# Reading a minibinder's interface with a YprB ribonuclease H-like protein

The target is a YprB ribonuclease H-like domain-containing protein from the Parcubacteria group, possibly just one domain of it.

Target sequence: MSREVVFDIETQNTFEEVGAGNHRGLRVSLVVAYSYEDDTFRSFREEQLKDLWPLLERAERIIGYNSKFFDVPVLQNYYTGDLSRIPHLDLLEEIRRSAGFRPKLDDIARATLNTQKSGHGLEAVEWFKQVEWDKIEKYCTDDVRITRDVYEYGKTHKQVFYPDMTGNIKPIAVKFGLERVVANSEGIAAGTGMNLTLPF

Starting minibinder, 84 residues: MEELIKEFGYTEEDVKEALGSEFVNSNYMVFEYYMKKGDKEKAKEYLKELGKKDMKAAVAVVVSFVMEYGADPEEFREVLEEAL

A model of the two together, with the target as the first chain:
């Protein structure tokens, strides 16, 4: 039973409003987290983030899309510790290293799974301003589900797919598995400078 | 598009490396915002100011946007040159 957690955040505002690089100016509207251990989706509004931290802290790793460079820096505004110490797989980071650009999750999901998202992140900011919590929750939950499904596909098949500019479906090799520790005499392989191989 | 990268003195690896930063990520998101809103004048002004600060980052933003949306990289060449 995996203790991995897939998550996504929505914000009350945007970088356009607060300036690029100003993660301190961004505020959470909603976090959705899927727990493999419980097989459940849970939602956390800004005032409920204290209930999110135990879930992330117990995770074997957390999984997101652009989450190292967006979600975690925003959540760090609320967390006393250091979220970057939590083991973390960012699917976009792995895809970008292979593909050389930043595909949208929706395009990956469509080409890989024949699944489409129902909205845009900018709509979630507008829904926050209009107090449309059901729409925010549905949108964010759909993103977490799609992220999970892309993760599972890429973990199993060692690739995902993207439609190129001409509509041709192209593979992108990915390494979504947990890093395999190469055994040595005392099992002190991790972090000792030995070549570690990620499982496919 | 490889021609654009080389014309500004970078390699494909330089661009891939630049794309792996929080700085480029947040600047891409703002540039993308203006482009998707149809405000190309603001997007180009933003890109020029980015290029004045970090030309490699500006080139990386353009490359990623072109790859994602199929835009013509020549649309942004003049703005990047103005930032030099």
């Amino acid at each position: 039973m995996s203790r991995e957690v897939v998550f996504d955040i929505e914000t009350q505002n945007t970088f356009e409003e607060v300036g690029a690089g100003n993660h301190r100016g961004l505020r959470v509207s909603l976090v959705v987290a899927y727990s493999y251990e419980d097989d459940t989706f849970r939602s956390f509004r800004e005032e409920q983030l204290k209930d999110l931290w135990p879930l992330l802290e117990r995770a074997e790793r957390i999984i997101g899309y652009n989450s190292k460079f967006f979600d975690v820096p925003v959540l760090q505004n609320y967390y006393t510790g250091d979220l970057s110490r939590i083991p973390h797989l960012d699917l976009l980071e792995e895809i970008r290293r292979s593909a050389g650009f930043r595909p949208k999750l929706d395009d990956i999901a469509r080409a890989t799974l024949n699944t489409q998202k129902s909205g845009h992140g900018l709509e979630a900011v507008e829904w926050f301003k209009q107090v449309e919590w059901d729409k925010i929750e549905k949108y964010c939950t759909d993103d977490v589900r799609i992220t999970r499904d892309v993760y599972e596909y890429g973990k199993t098949h060692k690739q995902v797919f993207y439609p190129d500019m001409t509509g041709n479906i192209k593979p992108i090799a990915v390494k979504f598995g947990l890093e395999r520790v190469v055994a040595n005499s005392e099992g002190i392989a991790a972090g000792t400078g030995m070549n570690l191989t990620l499982p496919f | 598009m490889e021609e654009l990268i080389k014309e500004f003195g970078y390699t494909e690896e330089d661009v891939k490396e630049a794309l792996g930063s929080e700085f480029v990520n947040s600047n891409y998101m703002v540039f993308e915002y203006y482009m998707k809103k149809g405000d190309k004048e603001k997007a180009k002004e933003y890109l020029k100011e980015l290029g004045k600060k970090d030309m490699k980052a500006a080139v990386a933003v353009v490359v990623s946007f072109v790859m994602e949306y199929g835009a013509d990289p020549e649309e942004f060449r003049e703005v990047l040159e103005e930032a030099l």

The binder's helix 3 lies against a surface that includes target F15, A20, F69 and F70. Helices 2 and 5 meet target R96 and the nearby loop from G100 to K104, a stretch rich in positive charge. All structures here are computed models, and all outcomes are predictions drawn from them, not measurements.

Each step makes one or more swaps in the reference, the best binder so far.

## Helix 3 on the target surface

With N25Q, computed binding goes down. Binder N25 hydrogen-bonds to target N66 and R102 while resting on F69. Glutamine loses the bond to R102, and binder L19 and S64 lose their contacts with that arginine too, suggesting that the extra length disturbs a shared arrangement.

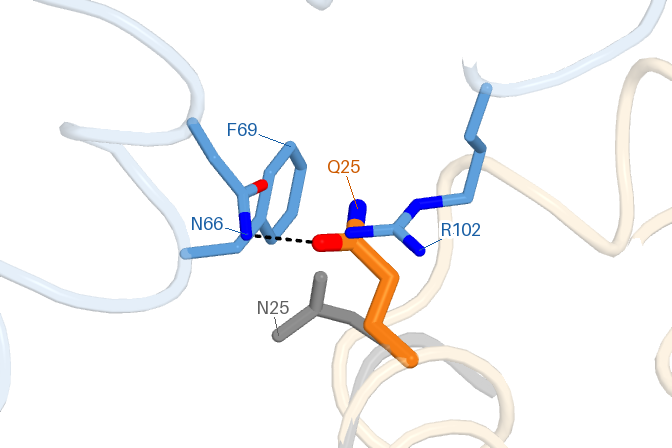
N25Q is shown with the old side chain in gray, the new one in orange, and target N66, F69 and R102 in blue. Each close-up shows one of several predicted models, with close polar atoms joined by dashes; only those that persist from model to model count as bonds in the text.

S26W is far inferior by the score. The serine fits against target F15 and A20 and hydrogen-bonds to the backbone of G21. The variant cannot be placed reliably, probably because this niche has no room for an indole ring.

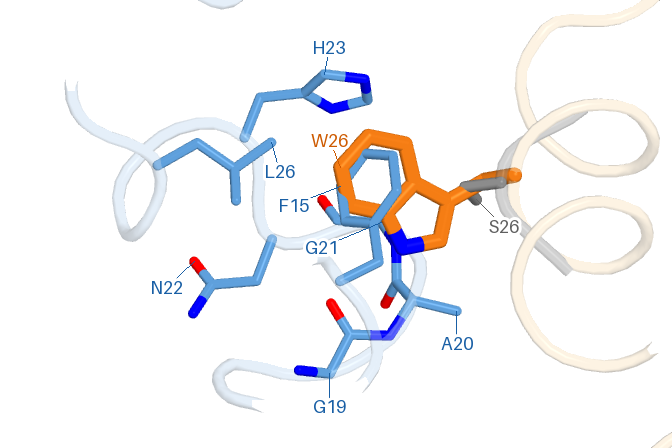
S26W is laid onto the reference pose, near target F15, A20, G21 and H23.

For E32W, predicted affinity is lower. The swap removes a glutamate that forms a salt bridge with target K104. The modeled pose is again uncertain, so the tryptophan's contacts are unknown.

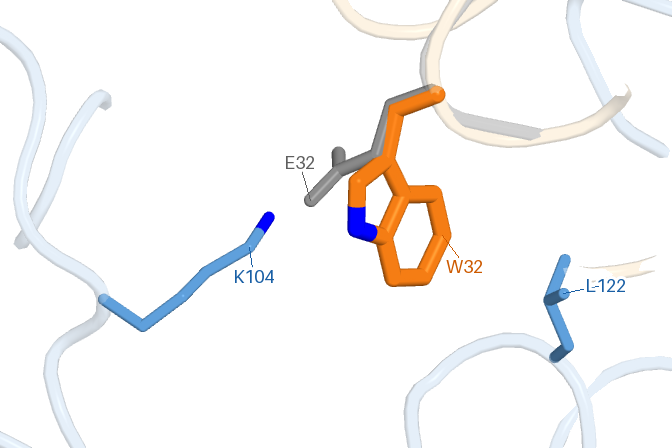
E32W is overlaid on the reference pose beside target K104 and L122.

## Charged contacts across three helices

G20D/Y34W/E68Q sends computed binding sharply up and becomes the reference. On helix 2, D20 forms salt bridges with target R96 and R97, though it also approaches the acidic E93. Binder W34, like the tyrosine, only grazes target E16. On helix 5, Q68 replaces a like-charge encounter with target D107 by a hydrogen bond, and also bonds to the K104 backbone. Relieving that repulsion plausibly helps, but this step cannot divide the credit.

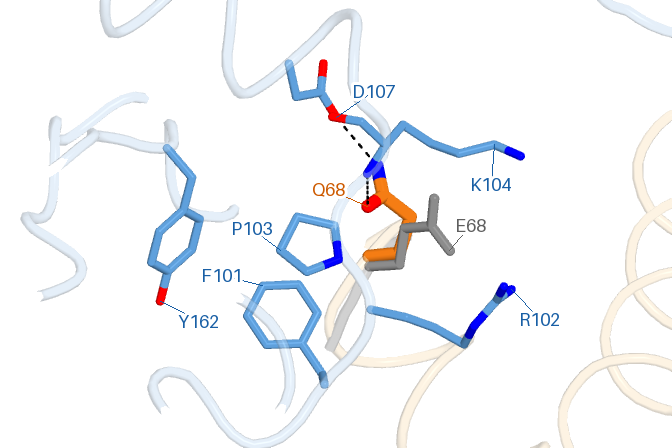
E68Q appears with target P103, K104 and D107.

E32A makes predicted affinity much lower. Alanine cannot keep the salt bridge to target K104, and binder Q68 loses its hydrogen bonds to target K104 and D107. Together with E32W, this suggests that the negative charge is useful here.

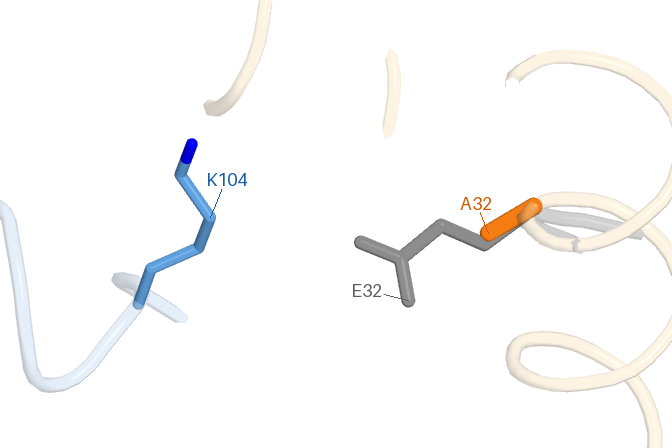
E32A is shown next to target K104.

Y33A/Y69I/G70I is markedly inferior by the score. Binder Y33 lies against target E16 and L122, whereas alanine hardly reaches E16. Binder I69 gives up a faint contact with target K104, while I70, in a loop, meets target M165. Losing the ring at position 33 is a plausible cause, though it is not isolated.

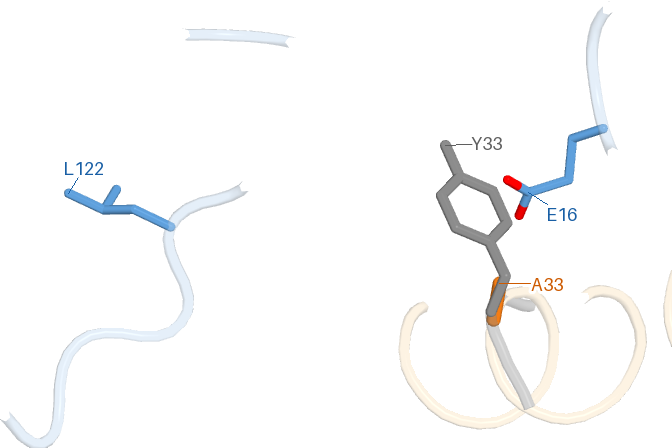
Y33A is drawn with target E16 and L122.

Under D20G/Y33R/Q68L, computed binding goes down steeply. Glycine gives up the salt bridges to target R96 and R97. Binder R33 keeps the tyrosine's partners and adds a salt bridge to target E16. Binder L68 touches target F101 and K104, but its side chain cannot hydrogen-bond as glutamine's does. Any of these changes could contribute.

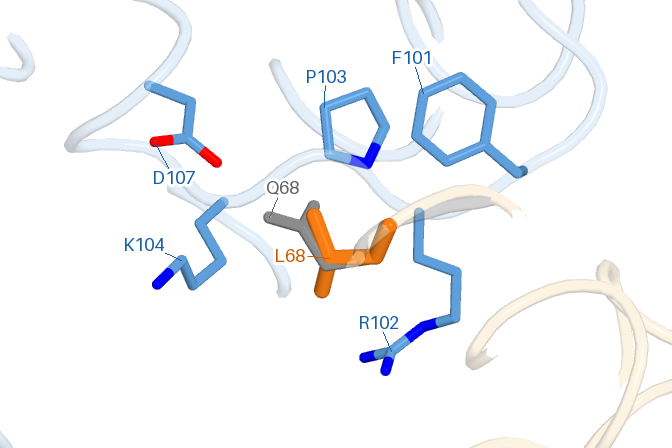
Q68L is seen beside target F101, K104 and D107.

## Helix 2 and its neighbors on helix 3

L19M/E22V/N25L leaves predicted affinity about level, so the reference stays. Binder M19 loses leucine's contacts with target R96 and F101, V22 loses a hydrogen bond to target H23, and L25 has only nonpolar contact with target F69 and R102. New contacts, including a salt bridge from binder D20 to target R102, may compensate.

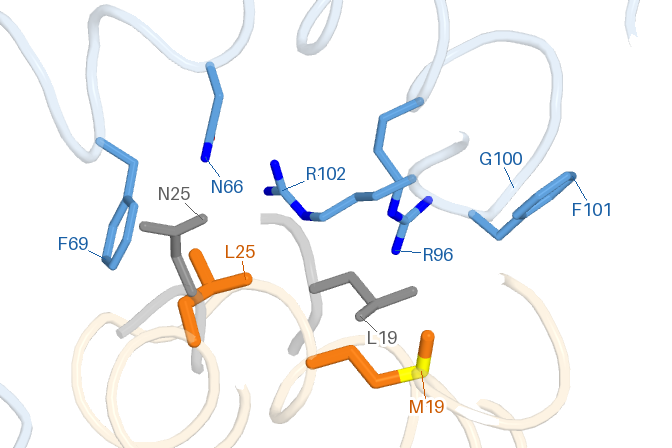
L19M and N25L are shown among target N66, F69, R96, F101 and R102.

K16W is roughly tied by the score and is not kept. The lysine rests on target G100; tryptophan adds a hydrogen bond to that backbone and reaches F101. The pose shifts, however, and binder L19 lets go of target R96, so gains and losses may cancel.

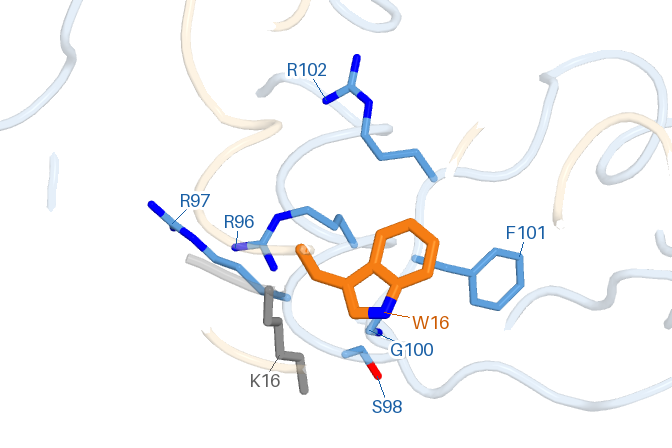
K16W appears near target R96, G100 and F101.

With D20G alone, predicted affinity is higher, and this becomes the reference. Glycine only brushes target F69 and R96, giving up the salt bridges but escaping the like charge of E93. Those bridges may not repay the cost of accommodating aspartate. The earlier large gain therefore belongs to Y34W/E68Q, and the loss with D20G/Y33R/Q68L points to its other two swaps.

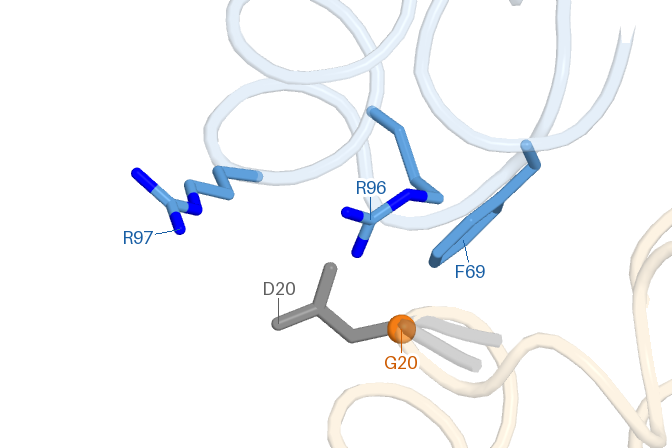
D20G is drawn with target F69, R96 and R97.

K16Q/M29V/W34R takes computed binding far down. Binder Q16 hydrogen-bonds to the target backbone at G100 instead of R97, and R34 replaces packing against target E16 with a salt bridge. Binder M29 spans target F15 and F70, but the shorter valine reaches only F15. That lost hydrophobic contact may matter, although the swaps are not separated.

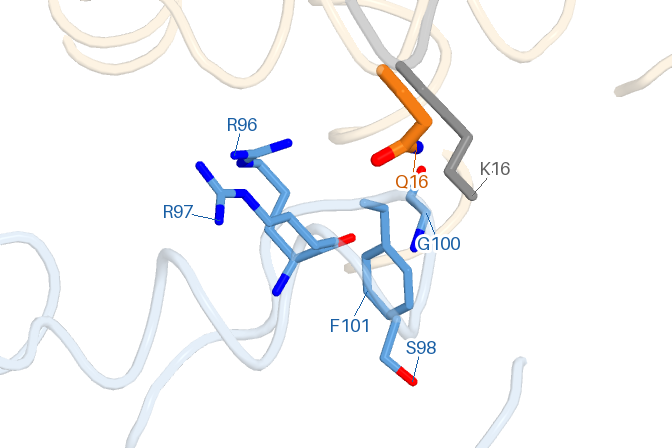
K16Q is shown alongside target R97 and G100.

## Around target R102 and its loop

After Y28F, predicted affinity is much lower. Both rings lie against target R102 from helix 3, and only the hydroxyl is removed. The contacts do not explain so large a loss.

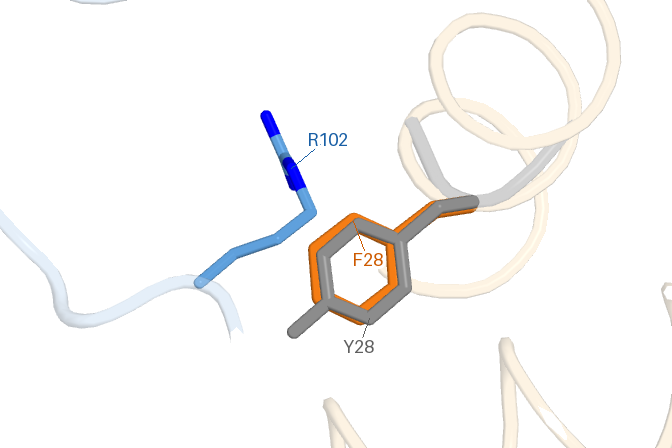
Y28F is seen against target R102.

N25D leaves computed binding essentially unchanged, and asparagine stays. Aspartate keeps the contacts with target N66 and F69 and turns the hydrogen bond to R102 into a salt bridge. Since glutamine costs something here, while aspartate and leucine (in combination) are tolerated, length may matter more than charge.

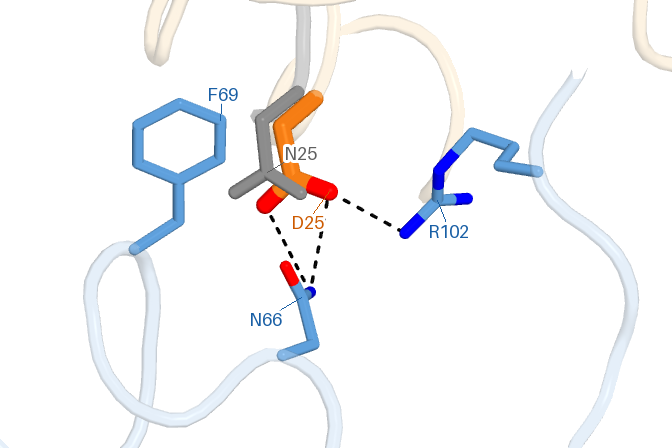
N25D appears with target N66, F69 and R102.

By the score, G20S is greatly inferior. Serine skims target F69 and R96 just as glycine does, so the local contacts offer no explanation. Perhaps this spot needs glycine's small size or backbone freedom, a cost that aspartate's salt bridges partly offset.

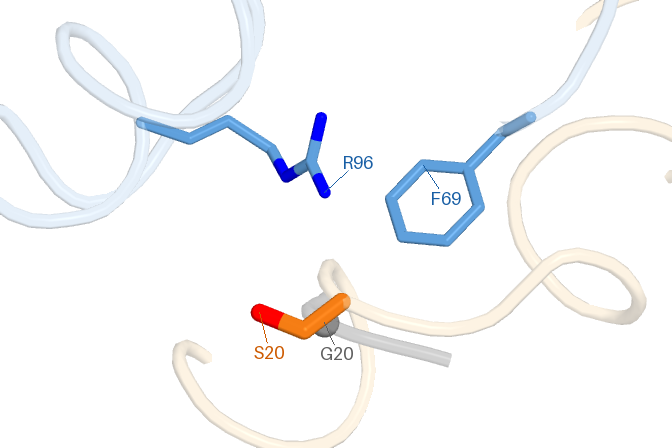
G20S is drawn beside target F69 and R96.

With S64N on helix 5, computed binding goes up, and the swap joins the reference. Both side chains touch target R102 and hydrogen-bond to its backbone. Elsewhere, binder L19 moves its backbone hydrogen bond from target R96 to R102, and binder N25 settles against R102 as well. The gain may come from this closer fit around the arginine.

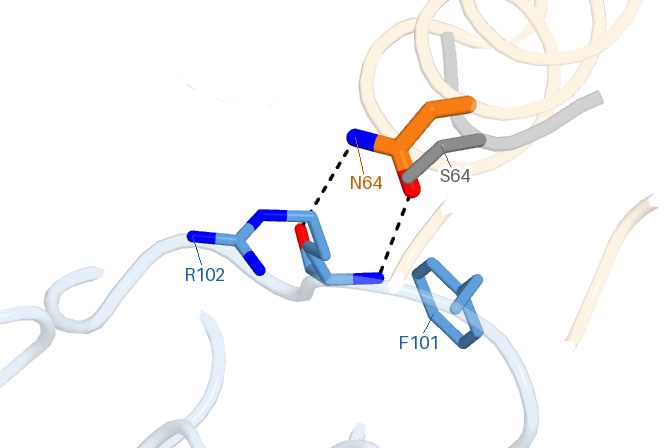
S64N is shown with target F101 and R102.

L19F/V30L/N64W gives a far lower predicted affinity. Binder F19 extends its contacts to target R96 and G100, and W64 keeps the bond to the target R102 backbone. Binder L30 retains target E16 but loses valine's contacts with F15 and A20. That loss, or crowding by the larger rings, could be responsible.

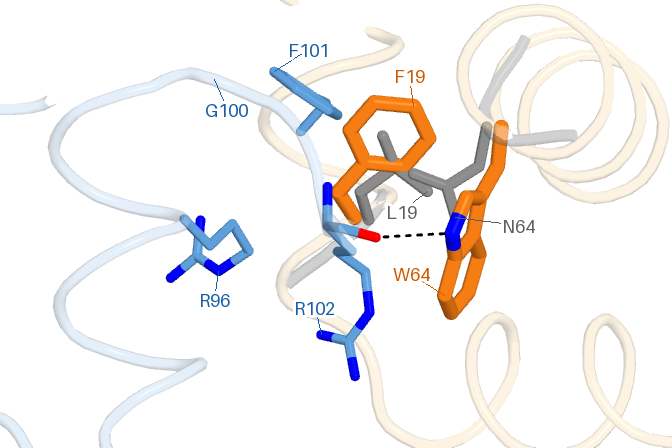
L19F and N64W appear around target R96, G100, F101 and R102.

Q68W drives computed binding strongly down. Tryptophan spreads over target F101, P103, K104, D107 and Y162 but lacks glutamine's hydrogen bond to the R102 backbone. Broader contact apparently cannot replace a suitable polar group here.

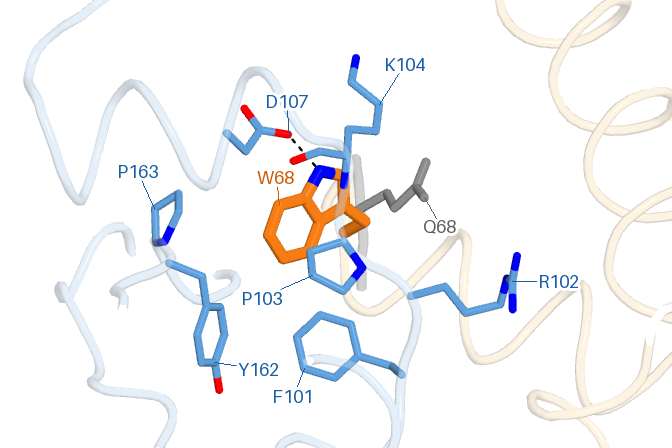
Q68W is drawn among target F101, P103, K104, D107 and Y162.

## The interface as a whole

The best design carries Y34W/S64N/E68Q, and its predicted affinity is far higher than that of the start.

Final sequence: MEELIKEFGYTEEDVKEALGSEFVNSNYMVFEYWMKKGDKEKAKEYLKELGKKDMKAAVAVVVNFVMQYGADPEEFREVLEEAL

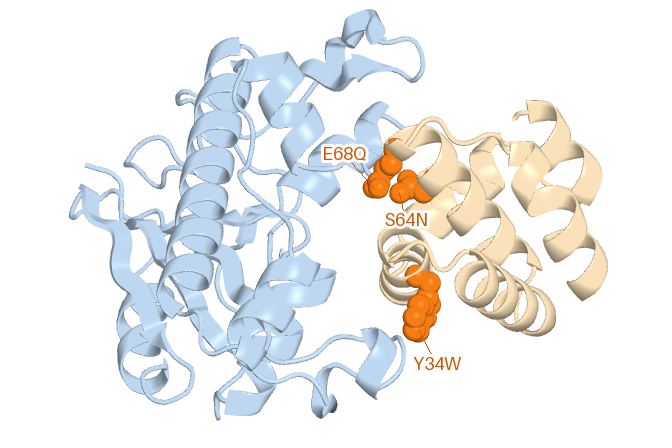
The final complex shows the target in pale blue and the binder in pale orange, with side chains that differ from the start as orange spheres.

The predictions favor a binder that surrounds target R102 and offers its loop neutral hydrogen-bonding groups. Binder N64 and Q68 supply these, supported by L19, a tyrosine with its hydroxyl at 28, and asparagine or aspartate at 25. Glycine is preferred at 20.

On helix 3, the models favor a small serine at 26 and glutamate at 32, although the salt bridge to target K104 is not evident in the final model. Binder M29, V30 and Y33 cover the surface formed by target F15, A20, F70 and L122. Their importance, like that of binder W34, is inferred only from combined swaps.

The predictions argue against tryptophan at binder positions 26, 32 and 68, alanine at 32, glutamine at 25, and probably a negative charge beside target D107. They also discourage adding bulk or salt bridges merely to make more contact.